Q: The starting design is a 64-residue minibinder against an alpha/beta hydrolase from Nocardia cyriacigeorgica, possibly one domain of it.

Target: MYFEEFDSPGALSLETAEALHDVAGRYSSTLVITANAHSVHAPLLPLCWEDLGITAGTTVTVTADSGHHPPDIEDRHALGDFVSRFRELTGPSAR

Binder: SSEEKIEKIIKKIERILEIARDYIKKVLEEYENSDDEDEDEMMELIYEVIIKARRQIAKLLEEL

How does it sit?

A: All structures and outcomes here are computed predictions, with nothing measured experimentally. Two binder helices meet the target. From the first, Ile16 rests on target Leu47, Ile19 on Pro46 and Leu47, and Tyr23 on His41 and Leu44. From the second, Val49 meets target Leu44, Lys52 meets Cys48, and Gln56 lies against Leu47, hydrogen bonding to its backbone. Binder Arg15, Arg55 and Lys59 form salt bridges with target Glu18, Asp51 and Glu50, respectively. Each mutant is built on and compared with the reference, the best design so far.

Q: What happens with isoleucine in place of Val49 and serine in place of Lys59?

A: The predicted effect is strongly negative. The mutant has no reliable placement on the target. Isoleucine may crowd target Leu44, and serine cannot keep the salt bridge to Glu50, but their shares of the loss are unknown.

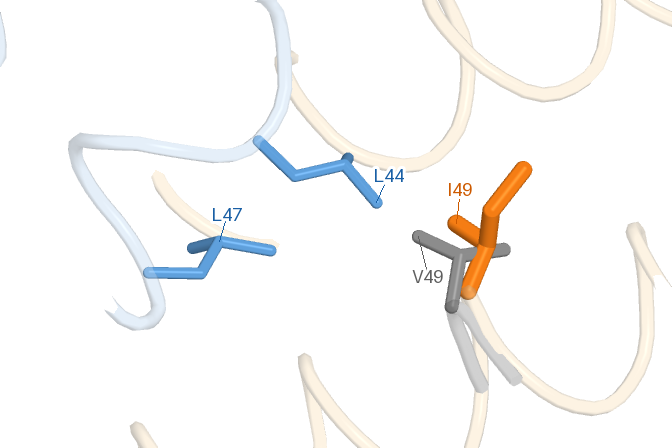
Isoleucine (orange) in place of Val49 (gray), overlaid on the reference pose, with target Leu44 and Leu47 (blue). Dashes in these pictures mark polar contacts in a single prediction; only those that persist from model to model count as bonds in the text.

Q: And phenylalanine in place of Val49, alone?

A: Again the predicted effect is strongly negative. Valine fits against target Leu44, whereas this mutant cannot be placed with confidence. The spot probably lacks room for an aromatic ring.

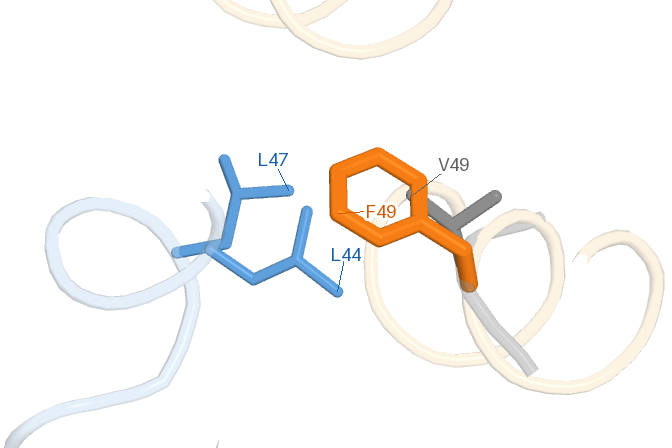
Phenylalanine in place of Val49, overlaid on the reference pose, with target Leu44 and Leu47.

Q: What about isoleucine in place of Lys26, with aspartate in place of Glu30?

A: This first-helix pair has a negative predicted effect. Lys26 grazes the target loop from Tyr27 to Ser29, while isoleucine makes no lasting contact, nor does either residue at position 30. Aspartate's poor helix-forming tendency might contribute, though the changes are not separated.

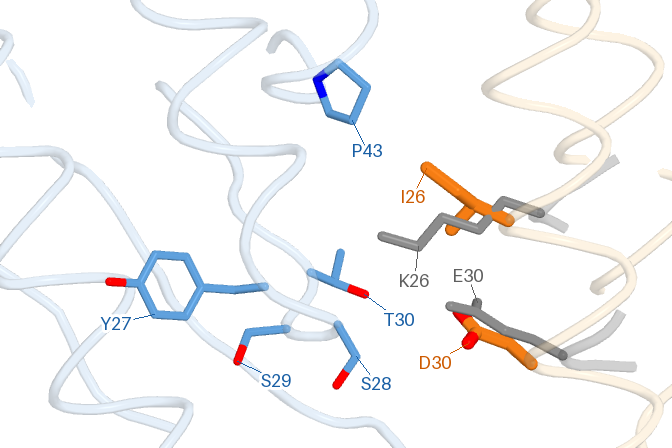
Isoleucine in place of Lys26 and aspartate in place of Glu30, with target Tyr27, Ser28 and Ser29.

Q: How about valine in place of Ile19 and lysine in place of Arg55?

A: The predicted effect is negative, and large. Ile19 covers target Pro46 and Leu47, and Arg55 pairs with Asp51, but the mutant finds no dependable pose. Both side chains get shorter, so either could be falling short of its partners.

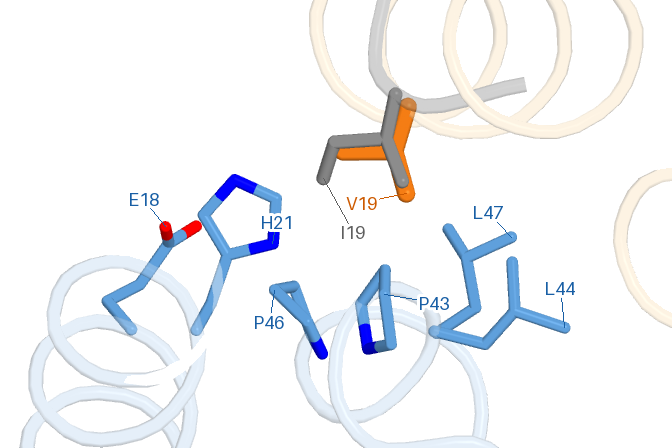
Valine in place of Ile19, with target His21, Pro46 and Leu47.

Q: What does arginine in place of Gln56 do?

A: Its predicted effect is positive, and this mutant becomes the reference. The hydrogen bond to target Leu47's backbone goes, but arginine still lies against that leucine and adds a salt bridge to Glu50. A long, positively charged side chain plausibly suits this acidic border of the hydrophobic patch.

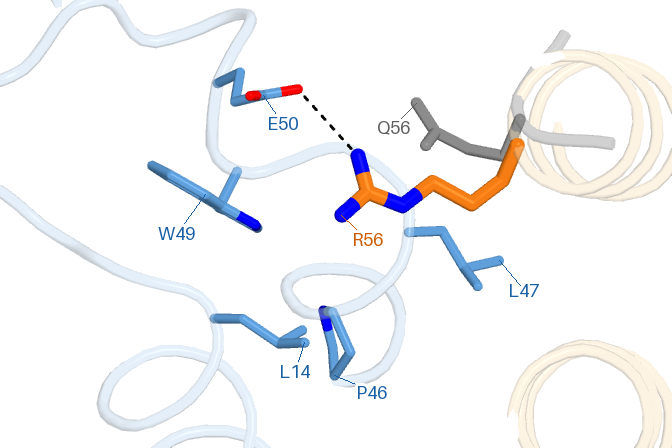
Arginine in place of Gln56, with target Leu47, Trp49 and Glu50.

Q: And alanine in place of Lys52?

A: Here the predicted effect is negative. Lysine now lies along target Leu47 and Cys48, whereas alanine only brushes Cys48. The lysine's carbon chain probably supplies useful nonpolar packing.

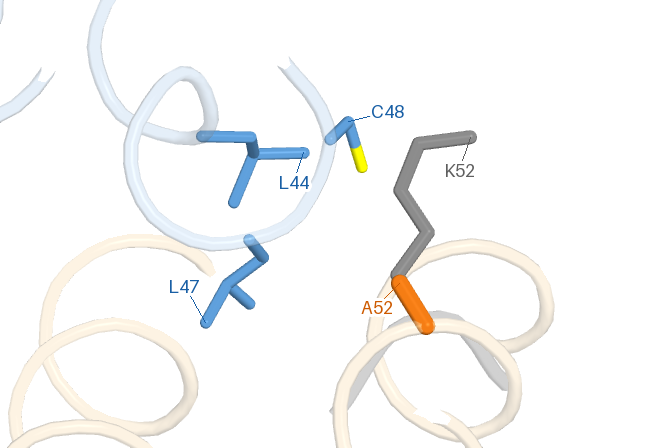
Alanine in place of Lys52, with target Leu44, Leu47 and Cys48.

Q: What comes of phenylalanine in place of Ile19?

A: A strongly negative predicted effect. The ring keeps isoleucine's contacts with target His21, Pro46 and Leu47 and adds Leu44, but its surroundings shift. Binder Tyr23 stops packing against target His41, binder Glu48 picks up His41 and Leu44, and binder Lys59 switches from Glu50 to Asp51. The extra bulk may force a poorer overall fit.

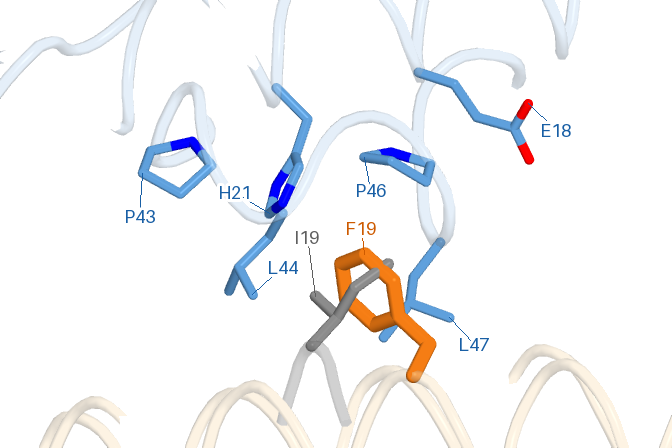
Phenylalanine in place of Ile19, with target His21, Leu44, Pro46 and Leu47.

Q: What about lysine in place of Arg15?

A: Although the charge is kept, the predicted effect is strongly negative. Arginine forms a salt bridge with target Glu18 and a hydrogen bond with His21; lysine hardly reaches Glu18. Engaging both seems to need arginine's longer reach and branched tip.

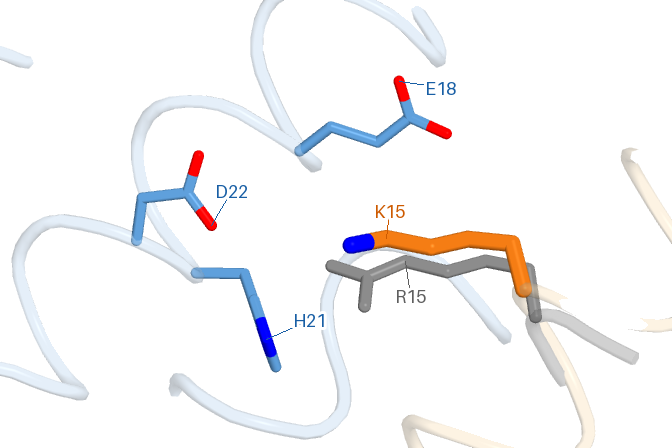
Lysine in place of Arg15, with target Glu18, His21 and Asp22.

Q: And asparagine in place of Lys26?

A: The predicted effect is about neutral, so lysine stays. Its glancing contacts with target Ser28 and Ser29 disappear, suggesting they matter little.

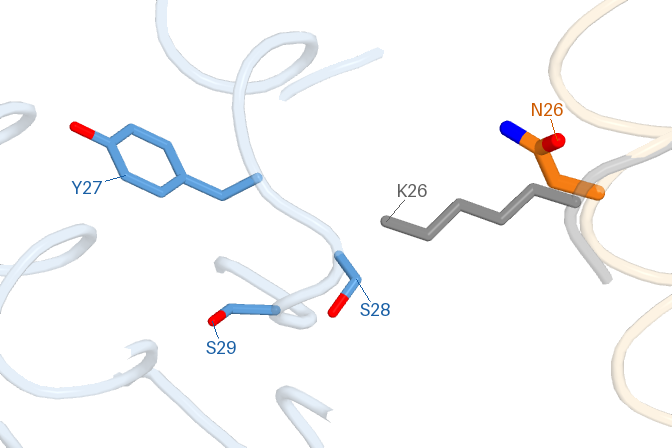
Asparagine in place of Lys26, with target Tyr27, Ser28 and Ser29.

Q: How does glutamate in place of Arg56 fare?

A: That change has a negative predicted effect. Contact with target Leu47 survives, but the salt bridge to Glu50 gives way to two neighbouring negative charges, which probably repel.

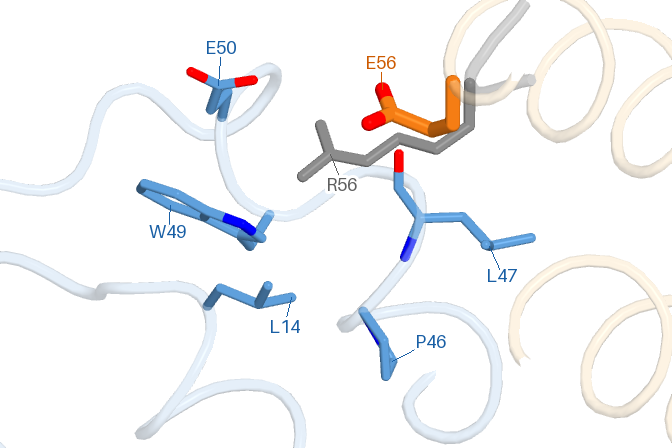
Glutamate in place of Arg56, with target Leu47, Trp49 and Glu50.

Q: And phenylalanine in place of Arg55?

A: The predicted effect is negative. Arginine's salt bridge with target Asp51 is lost, and the ring finds no stable partner. Binder Lys52 pairs with Asp51 instead, apparently without making up the loss.

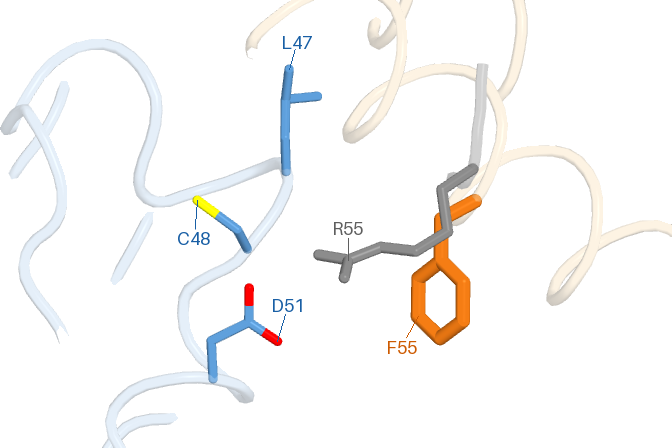
Phenylalanine in place of Arg55, with target Leu47, Cys48 and Asp51.

Q: What happens with lysine in place of Ile19?

A: The predicted effect is negative by a wide margin. Isoleucine nestles among target His21, Pro46 and Leu47, while the mutant has no trustworthy pose. Burying a charge in that mostly nonpolar spot is likely costly.

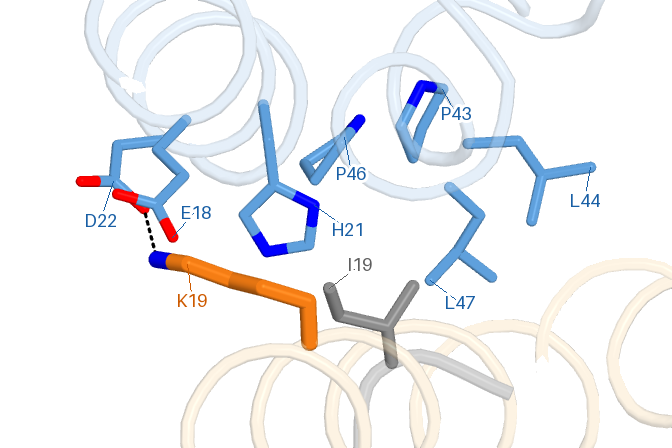
Lysine in place of Ile19, with target His21, Pro46 and Leu47.

Q: What about serine in place of Ile16?

A: The predicted effect is positive, and serine joins Arg56 in the reference. Isoleucine rests on target Leu47, which serine only skims, and binder Arg56 loses its salt bridge with Glu50. These contacts do not explain the gain.

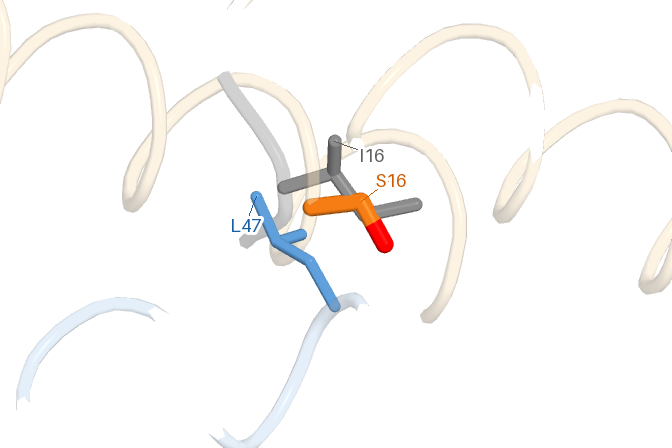
Serine in place of Ile16, with target Leu47.

Q: And phenylalanine in place of Tyr23, with leucine in place of Lys52?

A: Together they have a positive predicted effect, and both enter the reference. Phenylalanine gives up tyrosine's hydrogen bond to target His41 but stays against His41, Pro43 and Leu44. Leucine covers target Leu47 and Cys48, as lysine does. Less polar side chains may suit this hydrophobic surface, though neither change can be credited alone.

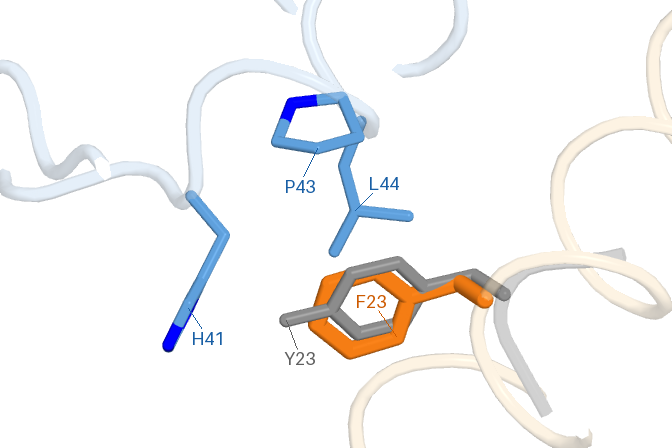
Phenylalanine in place of Tyr23, with target His41, Pro43 and Leu44.

Q: What does lysine in place of Asp35 do?

A: Its predicted effect is roughly neutral, and it is not kept. This loop position has no lasting target contact with either charge.

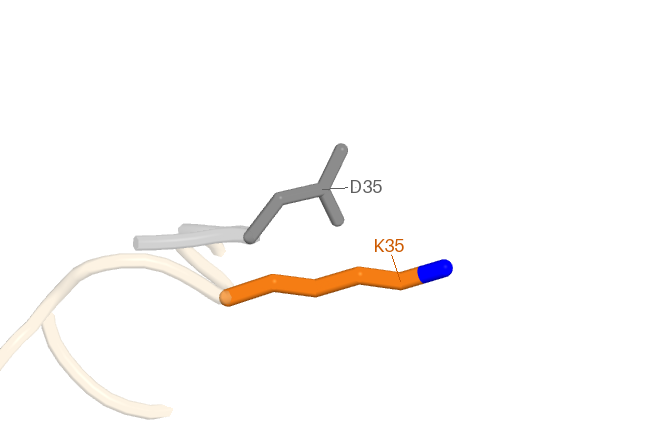
Lysine in place of Asp35, with no target residue near enough to show.

Q: What if lysine in place of Asp35 comes with alanine in place of Val49?

A: The predicted effect is again about neutral, leaving the reference unchanged. Position 35 stays out of contact. Alanine still meets target Leu44, which binder Leu52 now reaches too. Position 49 seems to tolerate shrinking better than growing.

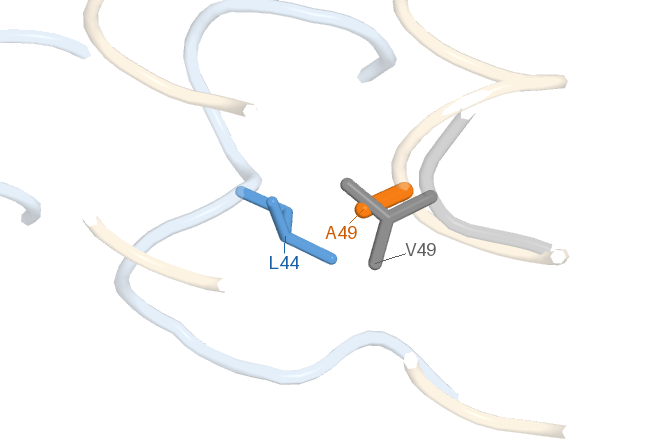
Alanine in place of Val49, with target Leu44.

Q: And valine in place of Leu45?

A: There is little predicted effect, so leucine remains. Its faint contact from the second helix to target His41 vanishes with valine and appears dispensable.

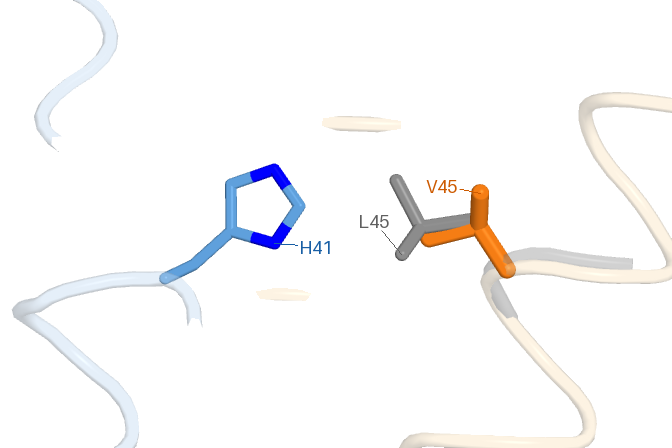
Valine in place of Leu45, with target His41.

Q: What about lysine in place of Arg55, by itself?

A: The predicted effect is essentially neutral, and arginine stays. Either residue forms the salt bridge with target Asp51, so charge seems to be what counts. This points to valine at position 19 as the likelier cause of the earlier paired loss, although the reference has since changed.

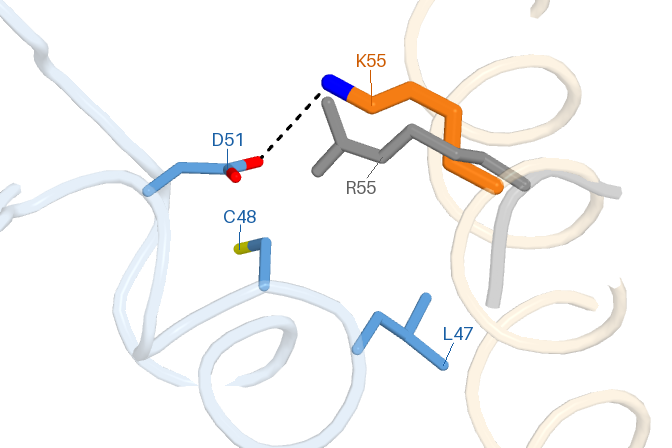
Lysine in place of Arg55, with target Leu47, Cys48 and Asp51.

Q: And arginine in place of Lys26, with arginine in place of Lys59?

A: The predicted effect is close to neutral, and neither is kept. Where Lys26 only grazes the target loop, Arg26 hydrogen bonds to the backbone of Tyr27, Ser28 and Ser29 and leans on Ser28. Arg59 keeps the salt bridge to target Glu50 and adds Asp51. Such polar contacts may do little more than repay the cost of displacing water.

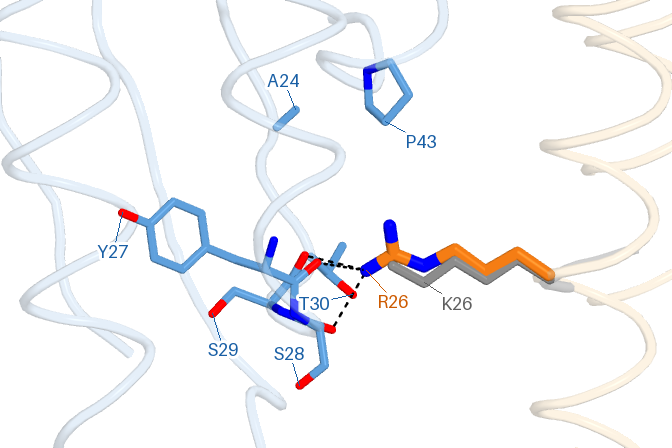
Arginine in place of Lys26, with target Tyr27, Ser28 and Ser29.

Q: Which design comes out best overall?

A: The one with serine in place of Ile16, phenylalanine in place of Tyr23, leucine in place of Lys52 and arginine in place of Gln56. It is predicted to be far better than the start, with a confidently modelled interface.

Its sequence: SSEEKIEKIIKKIERSLEIARDFIKKVLEEYENSDDEDEDEMMELIYEVIILARRRIAKLLEEL

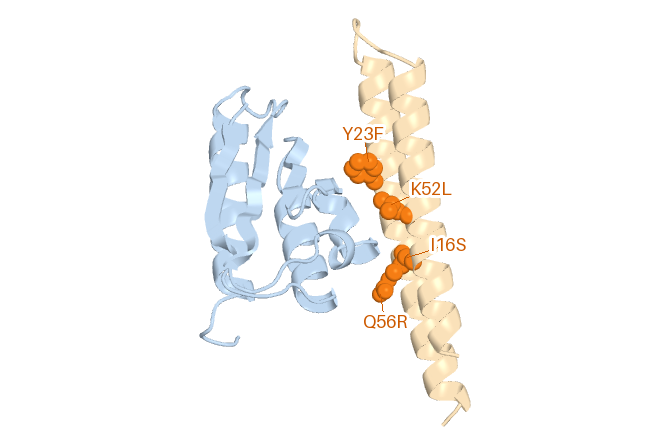
The whole final complex, with the target pale blue, the binder pale orange and the side chains that differ from the start as orange spheres.

Q: What does this target want from a binder?

A: The predictions favor a closely fitted nonpolar centre over target Pro43, Leu44, Pro46, Leu47 and Cys48. On the binder, that means isoleucine at 19, something small like valine or alanine at 49, and phenylalanine at 23 together with leucine at 52. Serine is preferred to isoleucine at 16, for unclear reasons.

Around that centre, they favor positive charges facing the target's acids. Binder position 15 calls for arginine, reaching Glu18 and His21, while 55 accepts arginine or lysine opposite Asp51. Either also appears to serve at 59, opposite Glu50. Arginine is favored at 56, though it ends up against target Leu47 and Trp49 without its salt bridge. Binder positions 26, 35 and 45 offer no predicted gain from the changes tried.

The predictions argue against lysine at 15, a ring or a charge at 19, extra bulk at 49, trimming 52 to alanine, an aromatic residue at 55, and an acid at 56 beside target Glu50.